Target: ABM domain-containing protein, from Bacteria: MPENLTVIAHLRAKPGQETALRDALTALVEPTLREPGCIAYDLHVAVDEAGSFHFHEVWRGPDEHAANLQRPHLRAFLAQADDLLDGDIHVNLLRRLAPVT
Starting binder, an 88-residue minibinder: SYVFRSEEARRRVAEEVARIVERRLGRRVFDPGGRYAAALGDEEPPIVLLKVRLPDGSYTLLTVPLADLSEEEREEVRRLFREAEARR

Here is the predicted structure of the unmutated complex.
């Protein structure tokens, strides 16, 4: 049975690249929401750390999330990510157990 | 984008790419008991995307521009993906 996939991705900007990373990540939102199987793609910044960003994503399934890594808009971001990111992107794959209303 | 001819081919490419990246970065990237995947794109500039699964079930995405690799390493990465590609 296909079930929705929840993804939490964490990205941290290099010192001095906080605004550049924010702008690059924000530019991903509209194109990603148009991808087949993307249900949610919400960008957050940490309350106590500028330059620490999280995506909260919901996909129809793991295949649709995997296809996201092949999209031109994401690949274009990843091509510049080494200049913007402090460290690696960390990704949690989750199954939602309870609704939040 | 690459469609792999088999799961075995996909796994082998990911293993070899992880070893190349590990040597280049000088840090542990590949866990022999772990799971990982690699992707190579056509975009400009080209990058290697390596997904490395962590013990807690999460993963990291490591992006390495091909320009950061040596000429020999770039050729090897491209060869690995070409040899594993499904034919159409």
């Amino acid at each position: 049975m296909p079930e929705n996939l929840t993804v939490i991705a964490h990205l941290r900007a290099k010192p001095g690249q906080e605004t550049a990373l924010r702008d690059a990540l924000t530019a991903l939102v509209e194109p990603t929401l148009r991808e087949p199987g993307c249900i949610a793609y919400d960008l957050h910044v940490a309350v106590d750390e500028a330059g620490s960003f999280h995506f909260h994503e919901v996909w129809r399934g793991p295949d649709e999330h995997a296809a996201n890594l092949q999209r031109p808009h994401l690949r274009a971001f990843l091509a510049q990510a080494d200049d913007l990111l402090d460290g690696d992107i960390h990704v949690n794959l989750l199954r939602r157990l309870a609704p939040v209303t | 984008s690459y469609v792999f001819r088999s799961e075995e081919a996909r796994r082998r490419v990911a293993e070899e790419v992880a070893r190349i990246v590990e040597r280049r970065l000088g840090r542990r990237v590949f866990d022999p008991g772990g799971r990982y995947a690699a992707a190579l794109g056509d975009e400009e500039p080209p990058i290697v995307l390596l997904k490395v699964r962590l013990p807690d079930g999460s993963y990291t995405l490591l992006t390495v521009p091909l320009a950061d690799l040596s000429e020999e390493e770039r050729e090897e990465v491209r060869r690995l993906f070409r040899e594993a590609e499904a034919r159409r």

The structures described here, and every change in binding, are what a computational model predicts, not what anyone has observed.

## Trial 1: G41H and L61Y

Per the model, G41H with L61Y probably impairs recognition of the target, so the starting design remains the parent. G41 sits in a binder loop, only just within reach of the target's R75. L61, on strand 3, lies against the target's I89 and forms a backbone-to-backbone hydrogen bond with it. With both replacements in place, the model finds no reliable placement for the candidate. Tyrosine is bulkier and more polar than leucine, which may suit the contact with I89 less well, but the two changes are not separated.

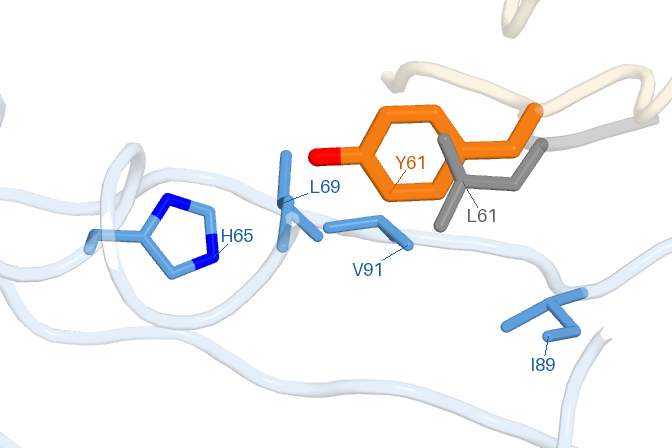
Close-up of L61Y, with the old side chain gray, the new one orange and the target's H65, L69, I89 and V91 blue. Each close-up shows one of several predicted models, with close polar atoms joined by dashes; the text goes by what most predictions agree on, which may be fewer bonds.

## Trial 2: P45W

If P45W is engineered into this binder, the target is predicted to find it a looser partner; the parent stays as it was. P45 is a loop residue resting against the target's A79. Tryptophan offers far more surface, but the model cannot dock this candidate dependably, so it shows no new contacts to judge. One possible reason is size: the large ring may not be accommodated where the small proline sat.

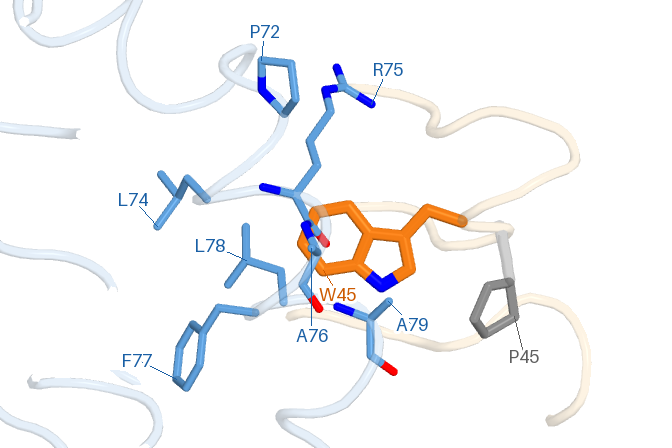
Close-up of P45W, laid onto the earlier design's pose, with the target's R75, L78 and A79 among the residues drawn.

## Trial 3: E43W and L62H

Under E43W and L62H together, the predicted affinity of this binder moves upward, and the candidate becomes the new parent. In the loop, E43 both touches the target's R75 and pairs with its charge; W43 keeps the touch but gives up the salt bridge. On strand 3, H62 stays against the target's D88, as L62 did. Elsewhere, the binder's T60 gains contact with D88, while R27 loses its salt bridge to that residue. Polar histidine is probably a better neighbor than leucine for an acidic side chain, though the pair was tested only together.

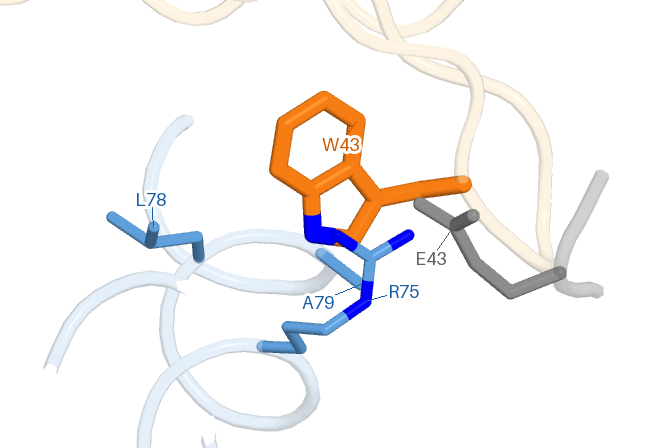
Close-up of E43W, with the old binder laid onto the new pose and the target's R75, L78 and A79 drawn.

## Trial 4: W43D, S58L and D68R

Predicted effect of W43D, S58L and D68R in the binder: the trio weakens binding to the target, and by a wide margin. The parent is kept. W43 had been lying against the target's R75. S58, on strand 3, had been hydrogen-bonded to H90 and touching N92. D68, in a loop, had its negative charge near that of D82. The candidate has no trustworthy modelled placement, so none of the new side chains can be assigned a contact. Leucine cannot replace serine's side-chain hydrogen bonding, which may be part of the loss; the shares of the three changes remain unknown.

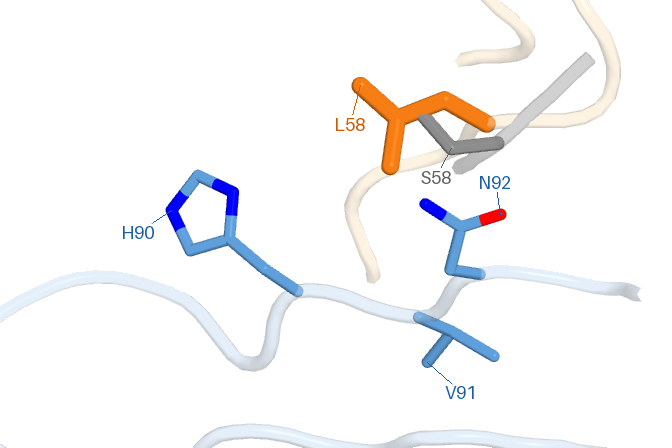
Close-up of S58L, with the target's H90, V91 and N92 drawn.

## Trial 5: R10E, D31E and P45W

In silico, R10E, D31E and P45W together should raise affinity for the target, by a large step. This candidate is the new parent. Residue 10, on helix 1, has no steady target contact before or after. Residue 31, in a loop, keeps its negative charge, and E31 now lies near the target's D88, a like-charged neighbor. The clearest change is at loop position 45: P45 only grazed A79, whereas W45 covers R75 and L78 and hydrogen-bonds to the backbone of R75. W43 lets go of R75 at the same time. The broad aromatic surface of W45 is a plausible source of the gain, but this trial does not isolate it.

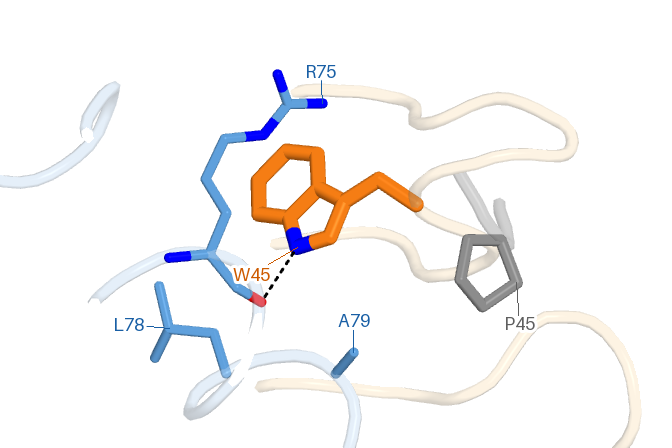
Close-up of P45W, with the old binder laid onto the new pose and the target's R75, L78 and A79 drawn.

## Trial 6: R27K, L54F and L61I

The model estimates that R27K, L54F and L61I together diminish binding, so the parent does not change. R27, in a loop, had a salt bridge with the target's D82; K27 has no steady contact. L54, on strand 2, had slight contact with H90, and F54 has none. I61 preserves the backbone hydrogen bond with I89. Around them, H62 gains a hydrogen bond to D88, but S58 loses its bond to H90 and T60 leaves D88. The loss of the charge pair at R27 may contribute, although lysine carries the same charge as arginine.

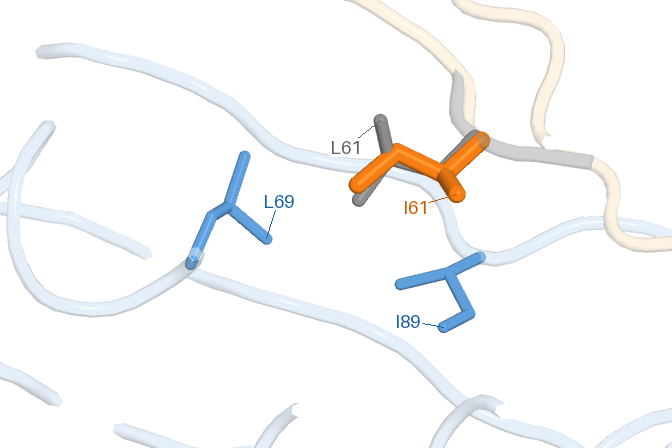
Close-up of L61I, with the target's L69 and I89 drawn.

## Trial 7: W45V and I47P

Per the model, W45V with I47P probably impairs recognition of the target severely; the parent is retained. W45 had been spread over the target's R75 and L78, with a hydrogen bond to the R75 backbone. I47, on strand 2, had been nestled against L78 and A79. Valine is much smaller than tryptophan and has no polar side-chain group, while proline is a poor fit for a strand. Either could plausibly hurt, and the candidate's placement is too uncertain to tell them apart.

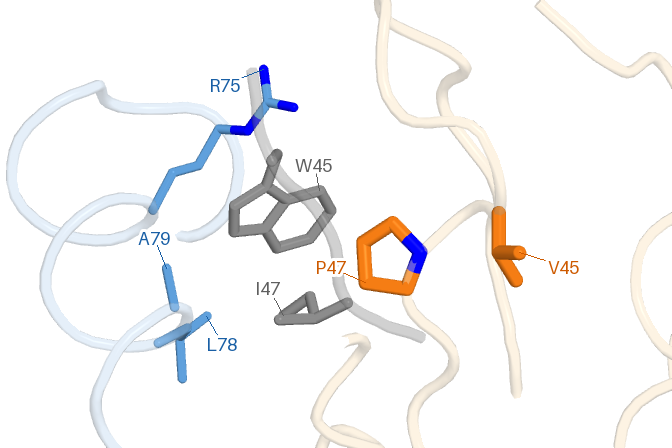
Close-up of I47P and W45V, laid onto the earlier design's pose, with the target's R75, L78 and A79 drawn.

## Trial 8: E31D, I47V and T60E

If E31D, I47V and T60E are engineered into this binder, the target is predicted to find it a much looser partner. The parent carries on. E31 was near the like charge of the target's D88, I47 touched L78 and A79, and T60, on strand 3, touched D88 and H90. The model gives no dependable position for the new side chains. T60E would bring a negative charge toward D88, a likely source of repulsion, but its effect is not isolated here.

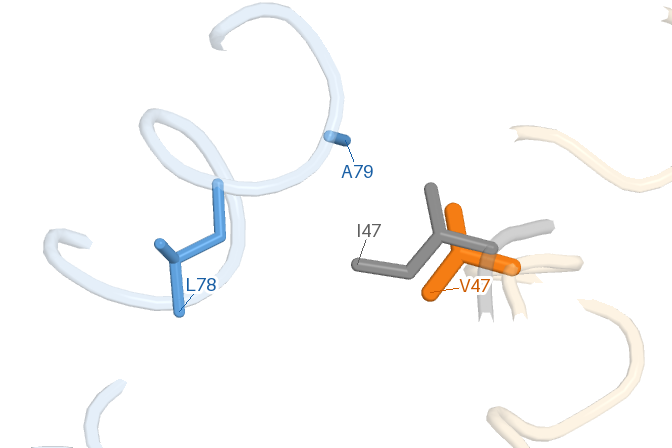
Close-up of I47V, laid onto the earlier design's pose, with the target's L78 and A79 drawn.

## Trial 9: R53A

Under R53A, the predicted affinity of this binder moves sharply downward, and the parent is unchanged. R53 is on strand 2 and has no steady contact with the target, so its interface role does not explain the result. The candidate also lacks a reliable modelled placement. The replacement removes a long, charged side chain; why that matters so much is left open.

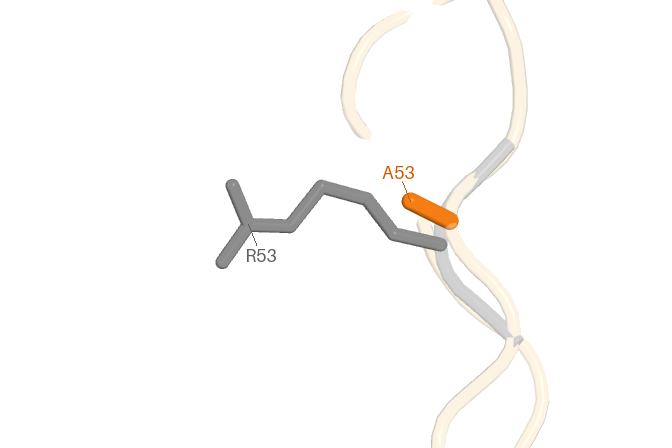
Close-up of R53A, where no target residue is close enough to be drawn.

## Trial 10: R28L, W45V and S58P

Predicted effect of R28L, W45V and S58P in the binder: together they weaken binding to the target greatly. The parent stays in place. R28, in a loop, had no steady target contact. W45 held R75 and L78, and S58 was hydrogen-bonded to H90 while touching H90 and N92. None of the replacements can be placed with assurance. Proline lacks serine's hydroxyl, so losing the bond to H90 is one likely cost, mixed here with the loss of the tryptophan.

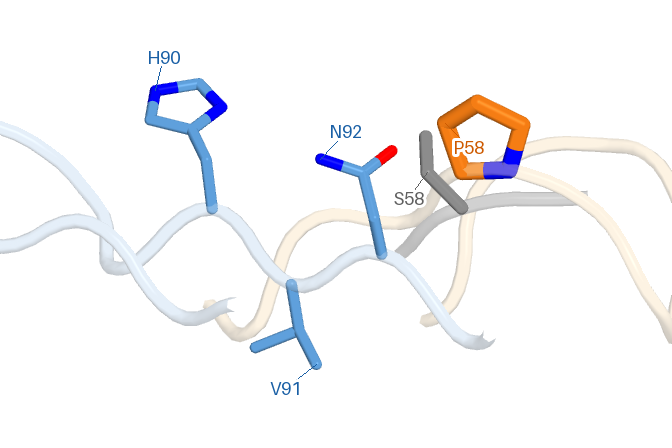
Close-up of S58P, with the target's H90, V91 and N92 drawn.

## Trial 11: I47P

In silico, I47P should lower affinity for the target by a large amount, and the parent holds. This time the replacement stands alone. I47 sits on strand 2 against the target's L78 and A79, a greasy side chain facing greasy neighbors. P47 yields no dependable docked position. Proline's rigid ring probably disturbs the strand as well as changing the surface offered to L78 and A79.

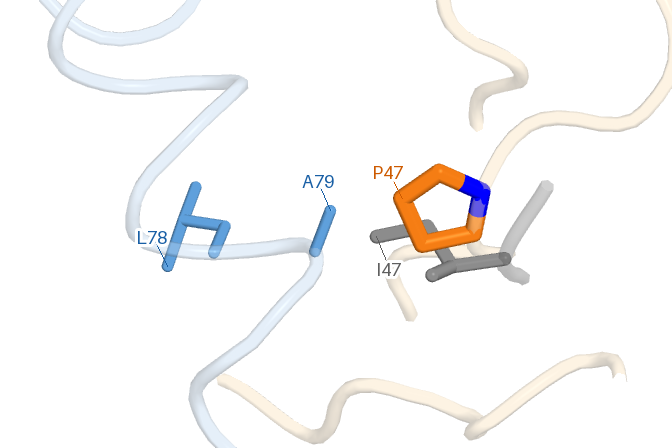
Close-up of I47P, with the target's L78 and A79 drawn.

## Trial 12: Y59N, L61Y and T63V

The model estimates that Y59N, L61Y and T63V together diminish binding greatly; the parent is not replaced. All three positions are on strand 3. Y59 shares a backbone hydrogen bond with the target's V91 and covers V91 and L93; L61 has its backbone bond to I89; T63 rests against L78. The candidate's pose is unreliable, so the fate of these contacts is unclear. Asparagine is smaller and more polar than tyrosine, and probably covers V91 and L93 less well.

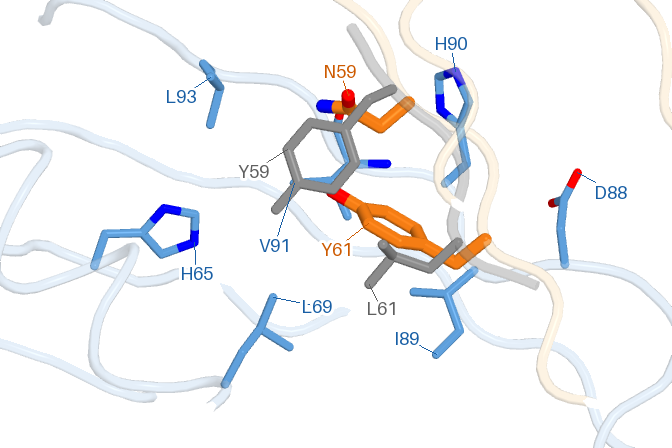
Close-up of Y59N and L61Y, laid onto the earlier design's pose, with the target's I89, V91 and L93 among the residues drawn.

## Trial 13: L49V

Per the model, L49V probably impairs recognition of the target, and strongly so. The parent remains. Residue 49 is on strand 2 and has no steady target contact as either leucine or valine. The candidate even gains a salt bridge between the binder's D42 and the target's R75. The listed contacts therefore do not account for the predicted loss.

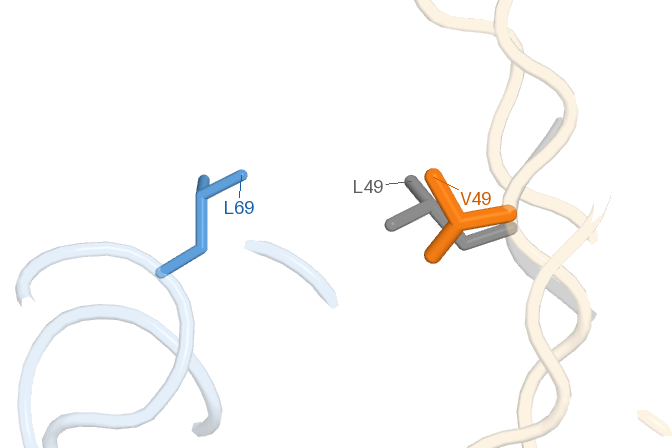
Close-up of L49V, with the target's L69 drawn.

## Trial 14: I47V and L54Q

If I47V and L54Q are engineered into this binder, the target is predicted to find it a far looser partner; the parent is kept. I47 filled space against L78 and A79, while L54, also on strand 2, had only marginal contact with H90. The new side chains have no trustworthy placement. Valine is slightly smaller than isoleucine and may fill that space less fully, but L54Q could also be responsible.

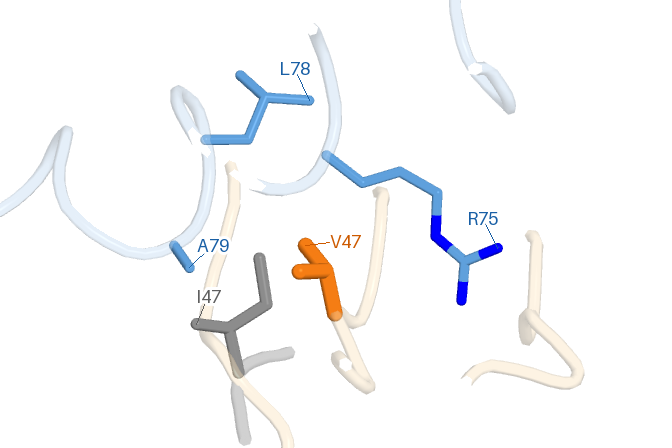
Close-up of I47V, with the target's R75, L78 and A79 drawn.

## Trial 15: Y59W, L61V and P65L

Under Y59W, L61V and P65L, the predicted affinity of this binder moves steeply downward, leaving the parent as it was. On strand 3, Y59 covers the target's V91 and L93, L61 bonds through its backbone to I89, and P65 touches D82. The model cannot settle the candidate on the target. Tryptophan is aromatic like tyrosine but larger, so a tight fit at position 59 is one possible reason among three untested ones.

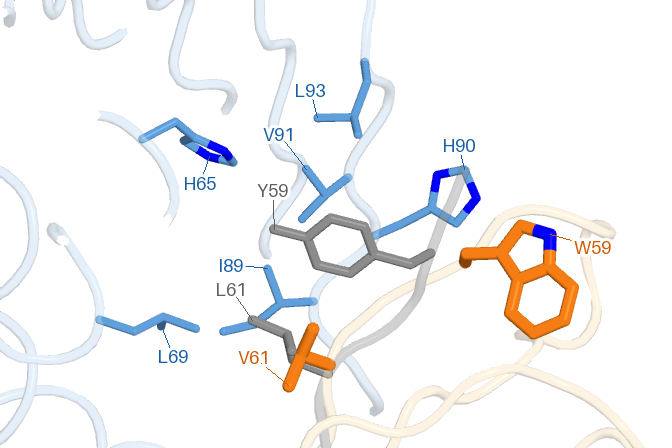
Close-up of Y59W and L61V, laid onto the earlier design's pose, with the target's I89, V91 and L93 among the residues drawn.

## Trial 16: W43E

Predicted effect of W43E in the binder: it strengthens binding to the target, and this candidate becomes the parent. The replacement restores the starting design's residue at this loop position. Neither W43 nor E43 has a steady target contact in this setting, so little is given up at the interface. Elsewhere, Y59 gains a hydrogen bond to the target's H65. How a change at position 43 would bring that about is not evident from the contacts.

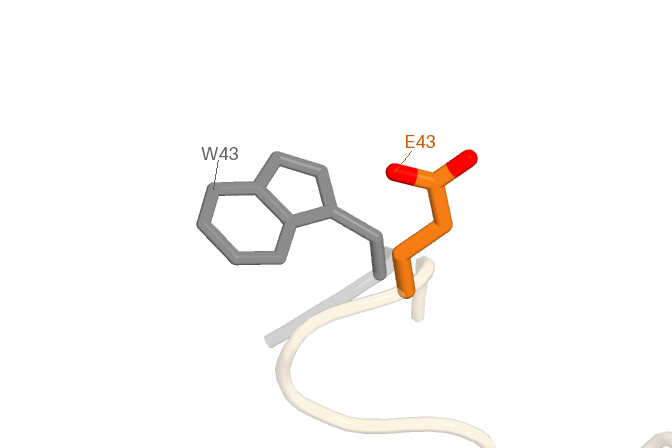
Close-up of W43E, where no target residue is close enough to be drawn.

## Trial 17: W45V

In silico, W45V alone should lower affinity for the target by a large amount, so the parent stands. V45 still touches R75 but loses the contact with L78 and the hydrogen bond to the R75 backbone. There are compensations: R27 forms a salt bridge with D88, T63 hydrogen-bonds to the backbone of L78, and P65 moves from D82 to A79. They evidently do not make up the difference in the prediction, probably because valine is too small and nonpolar to do the tryptophan's work.

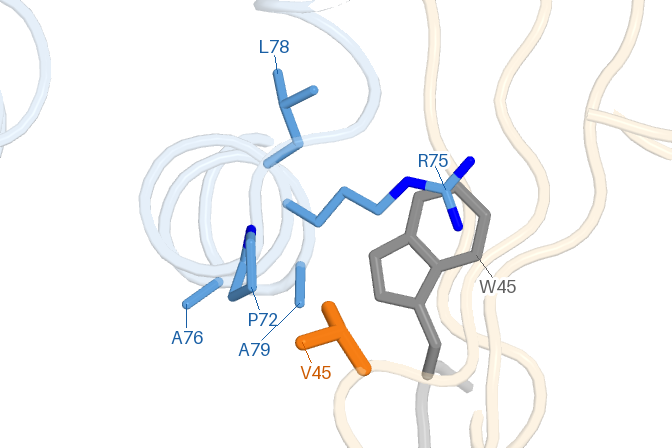
Close-up of W45V, with the target's R75, L78 and A79 among the residues drawn.

## The final design

The best design overall is the candidate from trial 16. It differs from the start by R10E, D31E, P45W and L62H, with E43 back in its original place, and is predicted to bind far better than the starting design.

Final binder: SYVFRSEEAERRVAEEVARIVERRLGRRVFEPGGRYAAALGDEEWPIVLLKVRLPDGSYTLHTVPLADLSEEEREEVRRLFREAEARR

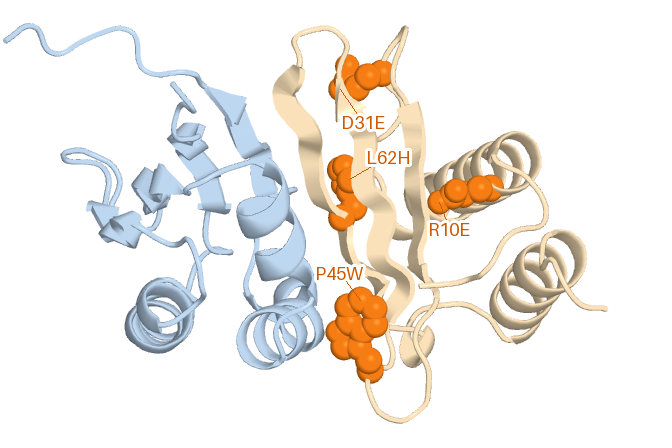
The whole final complex, with the target pale blue, the binder pale orange and the side chains that differ from the start shown as orange spheres.

## What this target wants from a binder

The predictions favor a broad aromatic side chain at binder position 45, covering the target's R75 and L78 and bonding to the R75 backbone. Context matters: P45W fell short in the starting design, yet W45 proved hard to give up later, when valine alone was costly. Next to it, position 47 favors isoleucine against L78 and A79. Proline there is disfavored even on its own; valine fared badly only in company.

Strand 3 carries the other half of the interface, alongside the target's I89 to L93. The retained pattern is S58 at H90 and N92, Y59 at H65, V91 and L93, and L61 at I89. Replacements at all three lost, but always in combinations, so keeping these residues is prudent rather than proven. The same caution covers T60, T63 and P65.

Near the acidic D88, a polar histidine at position 62 looks favorable, though it arrived together with E43W. Added negative charge there, as in T60E, is best avoided on general grounds. At position 43, glutamate is preferred to tryptophan once W45 is present. D68 still sits near the like charge of D82; D68R was tried only within a losing trio, so that question stays open.

Finally, the predictions favor leaving L49 and R53 alone. Each single replacement there was costly despite the lack of steady target contact, a reminder that a residue can matter without visibly touching the target.